The antibody Fv described here covered a mixed surface of strands and loops on ammonia monooxygenase from Burkholderiaceae (the sequence may be one domain of the protein). Its light chain lay over leucine and methionine side chains bordered by glutamates, while its heavy chain covered a neighboring phenylalanine and the loops nearby.

Target: MKIEELKRDDGVRTMMFECPGCGFLHQVHVAGTNVPVWGWNGCMDRPTFTPSVLVTGVKQLTDEQHETYLKTGALPEAEPLRCHSFVTDGRIQFLDDCMHALAGQTVELSDVE

Starting antibody: VH: QVQLQESGPGLVKPSETLSLTCTVSGFSLSDNTLHWVRQAPGKGLEWLGVIFKGWITAYNTPFTSRLTISVDTSKNQFSLKLSSVTAADTAVYYCARAPTPTDIHWGQGTLVTVSS VL: EIVLTQSPDFQSVTPKEKVTITCRASQSIGRFLHWYQQKPDQSPKLLIKHASKLESGIPSRFSGSGSGTDFTLTINSLEAEDAATYYCQQYLEPPPTFGQGTKLEIK

Backbone model:
């Protein structure tokens, strides 16, 4: 199966997939309250989620930013480090703004092992 | 084929910055998730931080004010700097590669002792 | 952060016995949990991935089970070489975290 449901006790339904671009798991909430909710086609082996999936992160610090962080504990404002994709029929289409080697490409999702 | 080797000074004085490198071969740094983990003598494993694909970092909460993880692609190295060390930072330091969440390769580890 | 609490911290065990080690997560982690074995002066060795999948080359006497917050590592018939410290680790979200460890010694 290309996605796995995360068992939760708070009424939120969350689907997990392995991202071939980032190399870590992504979470997509498909039901619940107090969280953003995606549409899901109900398929575990050929998932479609709507709208797009966006994951952001903190960019590697410059030496100056690193020194500031060590002295103060303050991180710079979020940089546009992105994994931005459409998941359709078991494939993941990465948008051009992804910060990894698969930017602009479409590949099959792996099974969750 | 895939190899990871930690290196560093072995001994660091209190209040100074601990600096370690992990030299890698057999894979591209830009395609991988790279971790630092440590283990104080006689204690458990303590995860320090990760760098995703050479640019996205996350740090364990106790270390957010002291720890930096970085990559030098020209040398096939990724590095750890831990500032203001004390004796509590004495540990074996491991680097690890995780190309997928279930495919994990560990280095041999390097002992760092914090002592005057 | 997701805290993993193992039980017991230490157990003295007899060869051929069944050994059970537990790991409890502070929040649901689904099945996104690994088990490691570590012998003295060695790097951690992956035993069980994704809560229950045996890593290649690991003896079949090792098994894992559980999902959500409660997980179990089982050694069905303990061998002397299984004396080690065992750790659970979650990989649901970065940063990954480890349990505090369970040390098994042979009586």
């Amino acid at each position: 199966m290309k996605i796995e449901e995360l068992k939760r006790d708070d009424g939120v339904r969350t689907m997990m997939f392995e991202c071939p671009g980032c190399g870590f798991l992504h979470q997509v909430h498909v039901a619940g309250t107090n969280v953003p909710v995606w549409g899901w086609n109900g398929c575990m082996d050929r998932p479609t989620f709507t709208p797009s999936v966006l994951v952001t992160g903190v960019k590697q610090l410059t030496d100056e930013q690193h020194e500031t962080y060590l002295k103060t504990g303050a991180l710079p404002e979020a940089e546009p480090l992105r994994c931005h994709s459409f998941v359709t029929d078991g494939r993941i289409q990465f948008l051009d703004d992804c910060m990894h080697a698969l930017a602009g490409q479409t590949v099959e999702l792996s099974d969750v092992e | 084929q895939v190899q990871l080797q930690e290196s560093g000074p072995g001994l660091v004085k209190p209040s100074e910055t601990l600096s370690l490198t992990c030299t890698v071969s057999g894979f591209s740094l830009s395609d991988n998730t790279l971790h630092w983990v440590r283990q104080a003598p006689g204690k458990g494993l303590e995860w320090l931080g990760v760098i995703f694909k050479g640019w996205i970092t996350a740090y364990n909460t106790p270390f957010t004010s002291r720890l930096t993880i970085s990559v030098d692609t020209s040398k096939n190295q990724f590095s750890l700097k831990l500032s203001s060390v004390t004796a509590a930072d004495t540990a074996v330091y491991y680097c690890a590669r995780a190309p997928t969440p279930t495919d994990i390769h560990w280095g041999q580890g390097t002992l760092v002792t914090v002592s005057s | 952060e997701i805290v993993l609490t193992q039980s017991p911290d230490f157990q003295s065990v007899t060869p051929k016995e069944k050994v059970t080690i537990t790991c409890r997560a502070s929040q649901s982690i689904g099945r996104f949990l690994h088990w490691y074995q570590q012998k003295p002066d060695q790097s951690p060795k992956l035993l069980i991935k994704h809560a229950s999948k045996l890593e290649s080359g690991i003896p079949s006497r090792f098994s894992g089970s559980g999902s959500g917050t409660d997980f179990t590592l089982t050694i069905n018939s303990l061998e002397a070489e299984d004396a080690a410290t065992y750790y659970c680790q979650q990989y649901l979200e970065p940063p990954p975290t480890f349990g505090q460890g369970t040390k098994l010694e042979i009586k």

Nothing here was measured: the structures and the effects on binding were computed, and are at best plausible estimates. Residues are numbered sequentially along each chain, not by an antibody scheme.

## Mutant 1

Light-chain His50Tyr was predicted to impair binding severely. In CDR-L2, the histidine had hydrogen-bonded to target Glu4 and the backbone of Glu113, while resting against Val112 and Glu113. The mutant could not be placed on the target with confidence, so its contacts were unknown. A longer ring that cannot carry positive charge may have suited this acidic spot poorly.

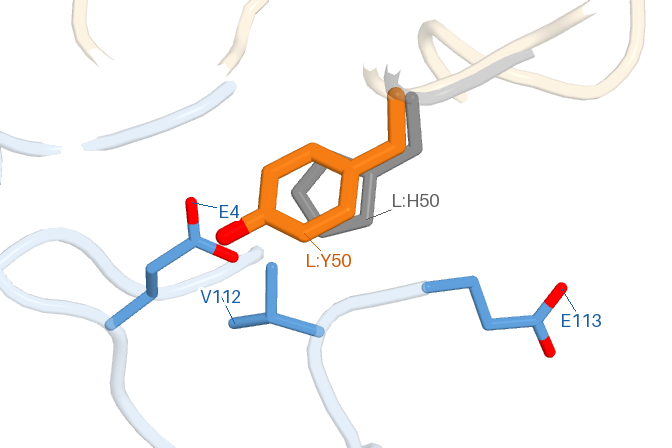
Light-chain His50Tyr is laid onto the earlier pose by target Glu4, Val112 and Glu113, with the old side chain gray, the new one orange and the target blue. Only one of the repeated predictions is pictured each time, with dashes for its possible hydrogen bonds; the text goes by what most predictions agree on, which may be fewer bonds.

## Mutant 2

With heavy-chain Phe52Glu and light-chain Tyr91Trp, predicted affinity was far lower than at the start. The original rings had lain against target Phe24 and Leu25, respectively. No reliable pose emerged, and either a charge beside Phe24 or extra bulk beside Leu25 could have been responsible.

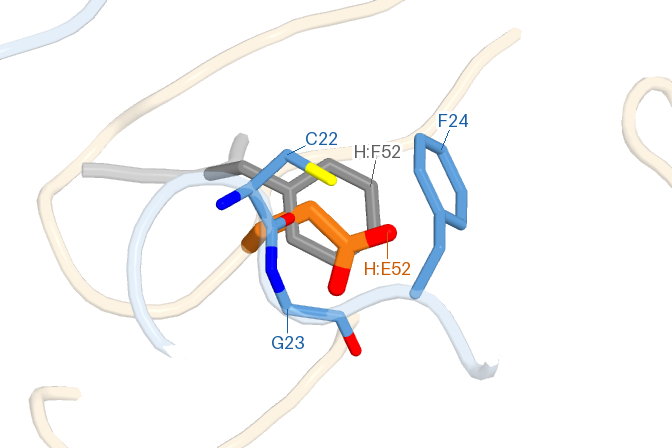
Heavy-chain Phe52Glu is shown with target Cys22, Gly23 and Phe24.

## Mutant 3

Heavy-chain Asp31Phe/Lys53Tyr/Pro99Asn with light-chain Leu92His was computed to be highly unfavorable. Heavy-chain Lys53 had touched target Cys22, and light-chain Leu92 had met Leu6 and Met16; the other positions had no steady contact. A polar histidine may have matched that greasy patch badly, but the pose was uncertain and no edit could be singled out.

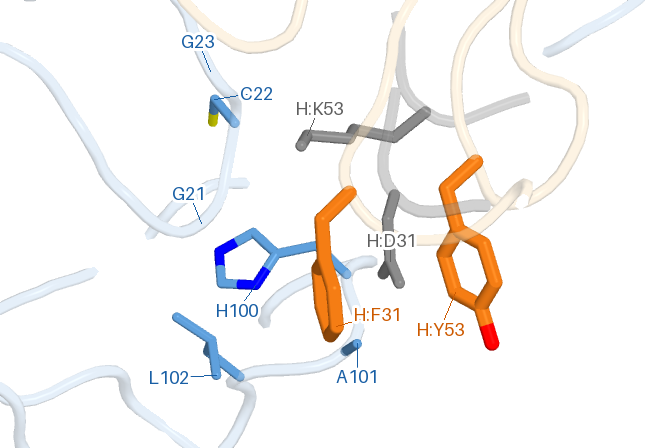
Heavy-chain Asp31Phe/Lys53Tyr is overlaid on the earlier pose near target Gly21, Cys22, Gly23 and His100.

## Mutant 4

Predicted affinity decreased sharply with heavy-chain Asp31Phe/Tyr59Ile and light-chain Ser28Tyr/Tyr91Met. Only the light-chain positions had made steady contacts: Ser28 hydrogen-bonded to the backbone of target Lys7, and Tyr91 leaned on Leu25. Disturbing these might have mattered, though there was no dependable pose to check.

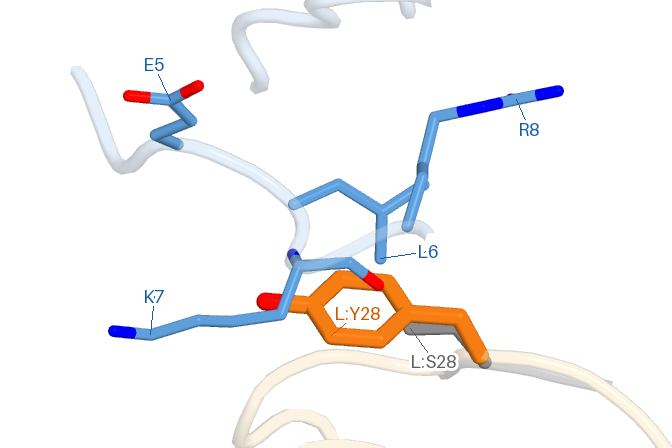
Light-chain Ser28Tyr is set on the earlier pose beside target Leu6 and Lys7.

## Mutant 5

Heavy-chain Tyr59Phe/Thr100Leu plus light-chain Phe32Val/Leu92Thr was expected to hurt binding badly. Neither heavy-chain residue had engaged the target steadily. Light-chain Phe32 had covered target Glu4, Met16, Leu25 and Val112, sharing Met16 with light-chain Leu92. The new arrangement was unresolved, but shortening both side chains plausibly left this patch exposed.

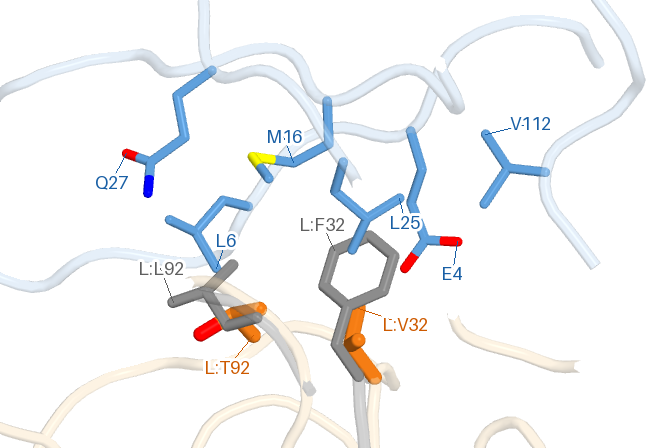
Light-chain Phe32Val/Leu92Thr is laid onto the earlier pose near target Leu6, Met16 and Leu25.

## Mutant 6

Combining heavy-chain Phe52Met/Tyr59Phe with light-chain Gly30Ala/Phe32Tyr gave much lower predicted affinity. These edits removed the ring facing target Phe24, added a hydroxyl to the ring facing Met16 and Leu25, and enlarged a glycine that had grazed Leu6 and Lys7. Without a trustworthy pose, the cause stayed open.

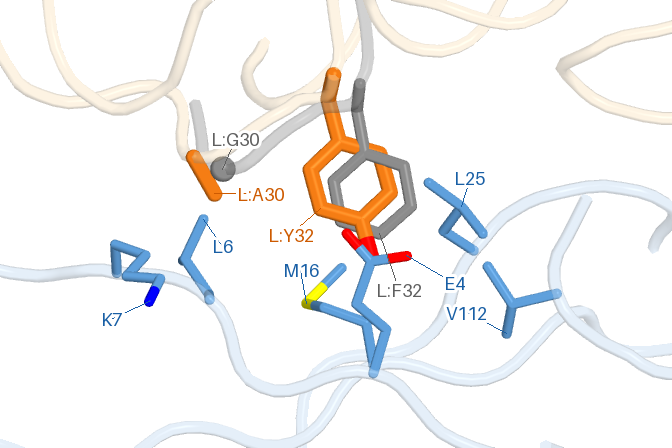
Light-chain Gly30Ala/Phe32Tyr is overlaid on the earlier pose by target Glu4, Leu6, Met16 and Leu25.

## Mutant 7

Light-chain Phe32Leu alone was predicted to impair binding greatly, and no credible complex resulted. This isolated the CDR-L1 position. Leucine is hydrophobic too, so spanning target Glu4, Met16, Leu25 and Val112 probably depended on the size and flat shape of phenylalanine.

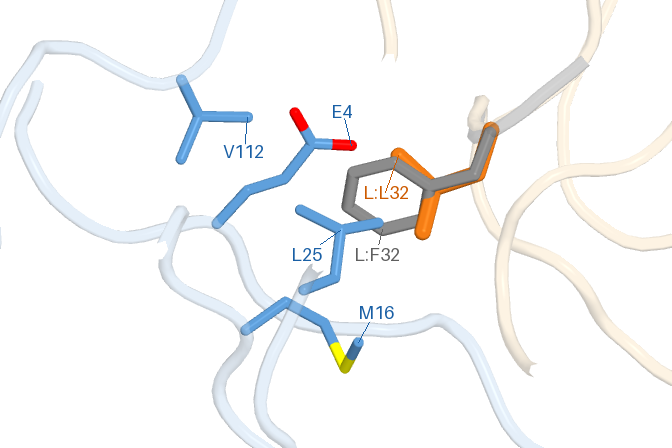
Light-chain Phe32Leu is placed on the earlier pose among target Glu4, Met16, Leu25 and Val112.

## Mutant 8

Heavy-chain Trp55Val/Pro99Gln with light-chain Ile29Met/Phe32Asn was computed to be very unfavorable. Heavy-chain Trp55 had rested on target Leu81, Met99 and His100, with a backbone hydrogen bond to Gln60. Valine could hardly cover as much, but losing light-chain Phe32 might have been enough by itself. The new contacts could not be assigned.

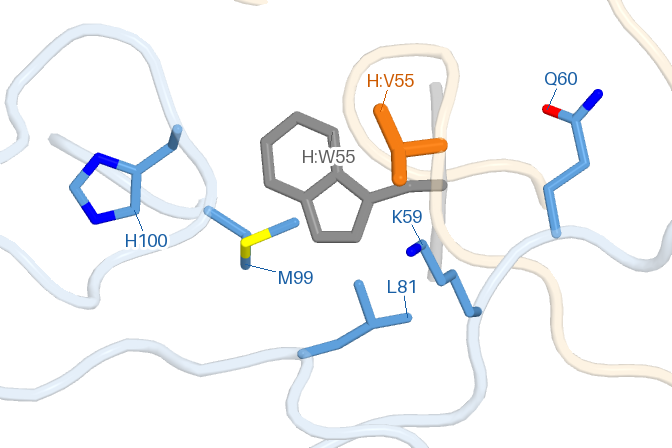
Heavy-chain Trp55Val is laid onto the earlier pose near target Gln60, Leu81, Met99 and His100.

## Mutant 9

For light-chain Tyr91Asn, predicted affinity decreased steeply. The CDR-L3 tyrosine had packed against target Leu25, and the mutant had no convincing pose. A small, polar asparagine presumably could not replace the ring, either against the leucine or as support for nearby antibody loops.

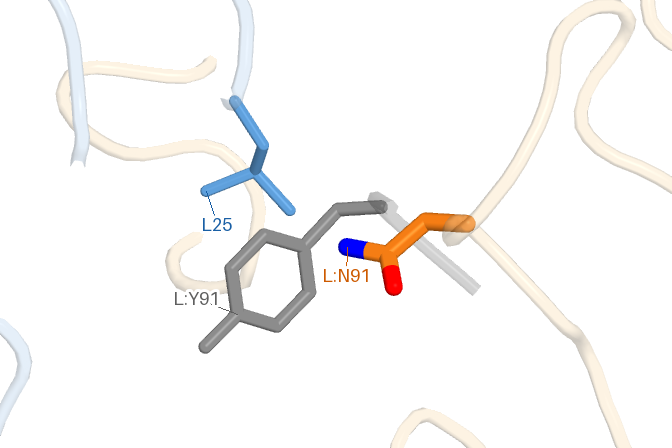
Light-chain Tyr91Asn is shown with target Leu25.

## Mutant 10

Light-chain Phe32Ala/Glu93Arg was expected to hurt greatly, so the starting antibody remained the best design so far. Light-chain Glu93 had only brushed target Gln27, whereas Phe32 had covered the patch around Met16. Loss of the ring seemed the likelier cause, although the pose was indeterminate and the charge reversal was not tested alone.

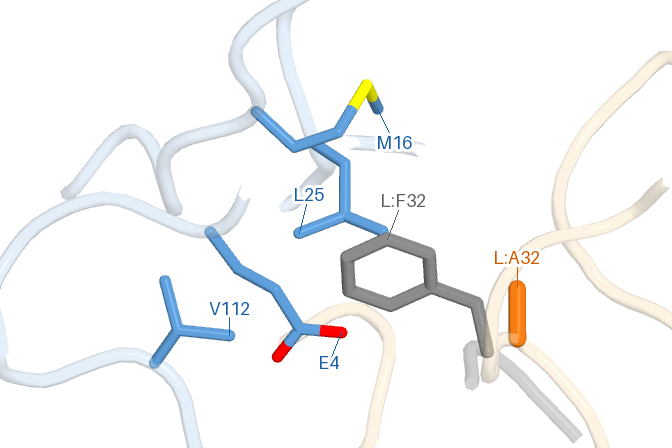
Light-chain Phe32Ala is set on the earlier pose by target Glu4, Met16, Leu25 and Val112.

## Mutant 11

Heavy-chain Phe52Tyr was predicted to improve binding and was carried forward. This CDR-H2 ring still lay against target Phe24, now joined by heavy-chain Ile56. Elsewhere, heavy-chain Thr57 and Val71 lost backbone hydrogen bonds to target Val58 and Gln60, and heavy-chain Thr68 stopped packing against target His66. Keeping an aromatic ring apparently suited Phe24, but the contacts did not explain the hydroxyl's benefit.

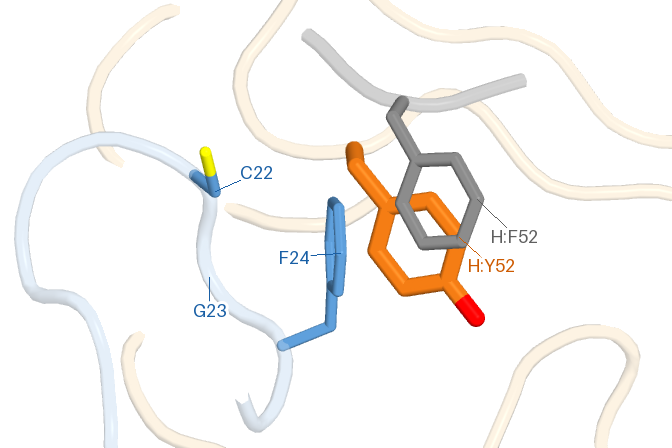
Heavy-chain Phe52Tyr appears beside target Cys22, Gly23 and Phe24.

## Mutant 12

Heavy-chain Tyr59Phe with light-chain Ser28Gly left predicted affinity about level with mutant 11, and neither edit was kept. The glycine gave up the serine's hydrogen bond to target Lys7 and merely grazed Leu6. Heavy-chain position 59 lost a faint contact with target Gln60, while heavy-chain Thr68 returned to target His66. The serine's bond therefore looked dispensable.

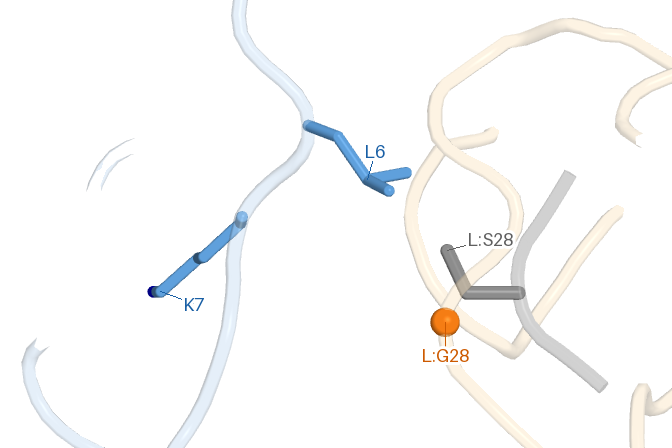
Light-chain Ser28Gly is shown with target Leu6 and Lys7.

## Mutant 13

With heavy-chain Ile56Tyr/Pro101Leu, predicted affinity was far higher, making this the best design so far. Tyr56 kept the contact with target Phe24 and also reached Leu81. In CDR-H3, Pro101 had packed only against target Glu18; leucine added Phe24, Leu25 and a backbone hydrogen bond to Glu18. Unlike proline, leucine has a backbone NH to donate. That bond and fuller hydrophobic burial may both have helped, though the edits were not separated.

Around them, heavy-chain Tyr52 gained target Gly23, and heavy-chain Trp55 gained target Phe24 and a hydrogen bond to the Cys22 backbone. Light-chain Phe32, Tyr91 and Leu92 lost their packing against target Val112, Leu25 and Met16, respectively.

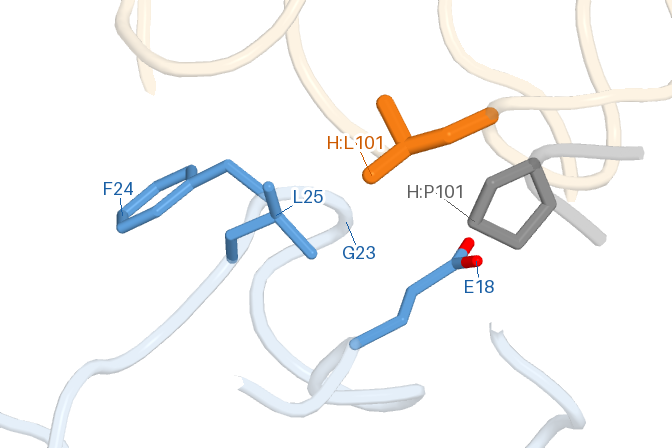
Heavy-chain Pro101Leu appears with target Glu18, Gly23, Phe24 and Leu25.

## Mutant 14

Heavy-chain Thr33Asn was computed to be roughly neutral, so mutant 13 stayed in place. In CDR-H1, threonine had scarcely reached target Gly23, whereas asparagine packed against it and hydrogen-bonded to its backbone. Such a bond may do little more than replace one with water.

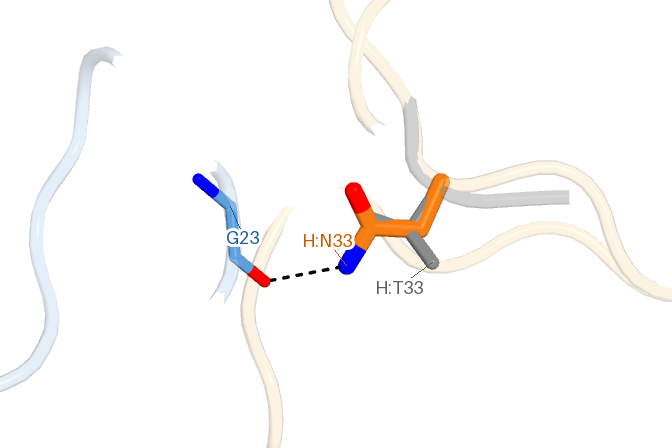
Heavy-chain Thr33Asn is shown beside target Gly23.

## Mutant 15

Predicted affinity increased with heavy-chain Thr33Asn/Thr100Asn and light-chain Gly30Ala/Pro96Glu, and all four edits were kept. Light-chain Ala30 settled against target Glu4 and Leu6, where glycine had only skimmed Leu6. Heavy-chain Asn33 again bonded to target Gly23, heavy-chain position 100 stayed at the fringe of target Glu18, and light-chain position 96 still had no steady contact.

In heavy-chain CDR-H2, Lys53 gained target Pro20 and Gly54 formed backbone hydrogen bonds with Gly21 and Cys22, while Tyr52 lost target Gly23 and Trp55 lost target Cys22. Either this shift or the alanine's methyl group could have contributed.

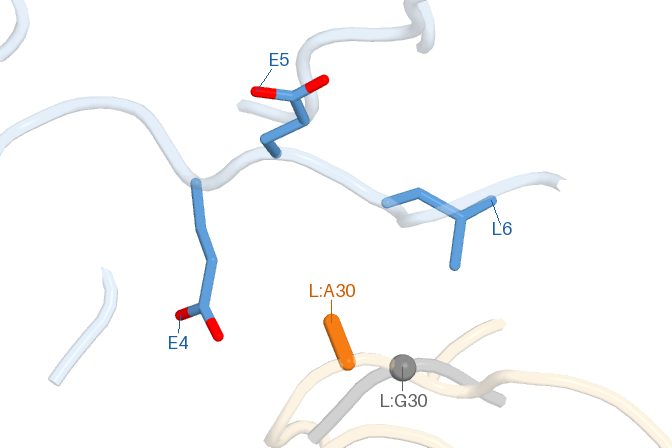
Light-chain Gly30Ala appears with target Glu4, Glu5 and Leu6.

## Mutant 16

Light-chain Leu92Pro was predicted to impair binding severely relative to mutant 15 and was dropped. Leucine had packed against target Leu6 and, once again, Met16; proline only grazed Leu25. Light-chain Ala30 also lost target Leu6. Proline probably lacked the reach to cover this patch and may have bent CDR-L3.

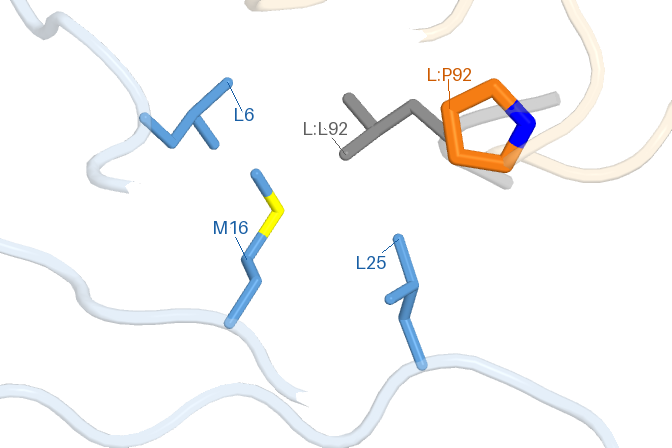
Light-chain Leu92Pro is shown with target Leu6, Met16 and Leu25.

## What the predictions favored

Mutant 15 was the best overall, with a confidently modelled interface and far higher predicted affinity than the start. It carried heavy-chain Thr33Asn/Phe52Tyr/Ile56Tyr/Thr100Asn/Pro101Leu and light-chain Gly30Ala/Pro96Glu.

Final antibody: VH: QVQLQESGPGLVKPSETLSLTCTVSGFSLSDNNLHWVRQAPGKGLEWLGVIYKGWYTAYNTPFTSRLTISVDTSKNQFSLKLSSVTAADTAVYYCARAPNLTDIHWGQGTLVTVSS VL: EIVLTQSPDFQSVTPKEKVTITCRASQSIARFLHWYQQKPDQSPKLLIKHASKLESGIPSRFSGSGSGTDFTLTINSLEAEDAATYYCQQYLEPPETFGQGTKLEIK

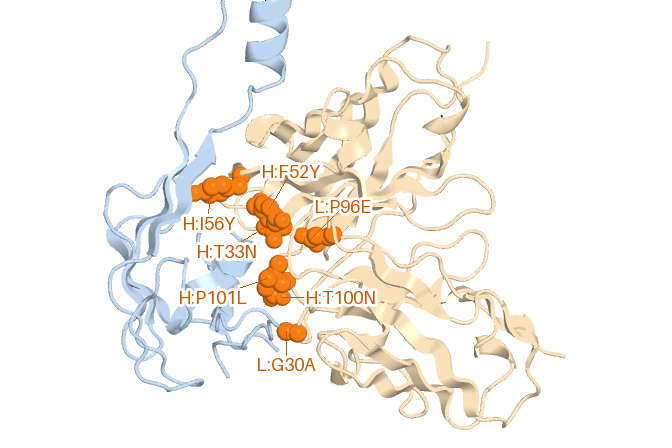
The final complex has the target in pale blue, the antibody in pale orange and the side chains that differ from the start as orange spheres.

On the heavy chain, the predictions favored enclosing target Phe24 with tyrosines at 52 and 56 and leucine at 101, the latter two tested only together, while Trp55 covered target Leu81. Heavy-chain Asn33, Gly54 and Tyr56 hydrogen-bonded to the target backbone, although adding the Asn33 bond alone made no clear difference.

On the light chain, they favored phenylalanine at 32 over target Met16 and Leu25, leucine at 92 over Leu6 and Met16, and histidine at 50 by Glu4 and Glu113, with light-chain Arg31 forming a salt bridge to target Glu4. The clearest things to avoid were all light-chain edits: tyrosine at 50, a smaller nonaromatic residue at 32, asparagine in place of the ring at 91, and proline at 92.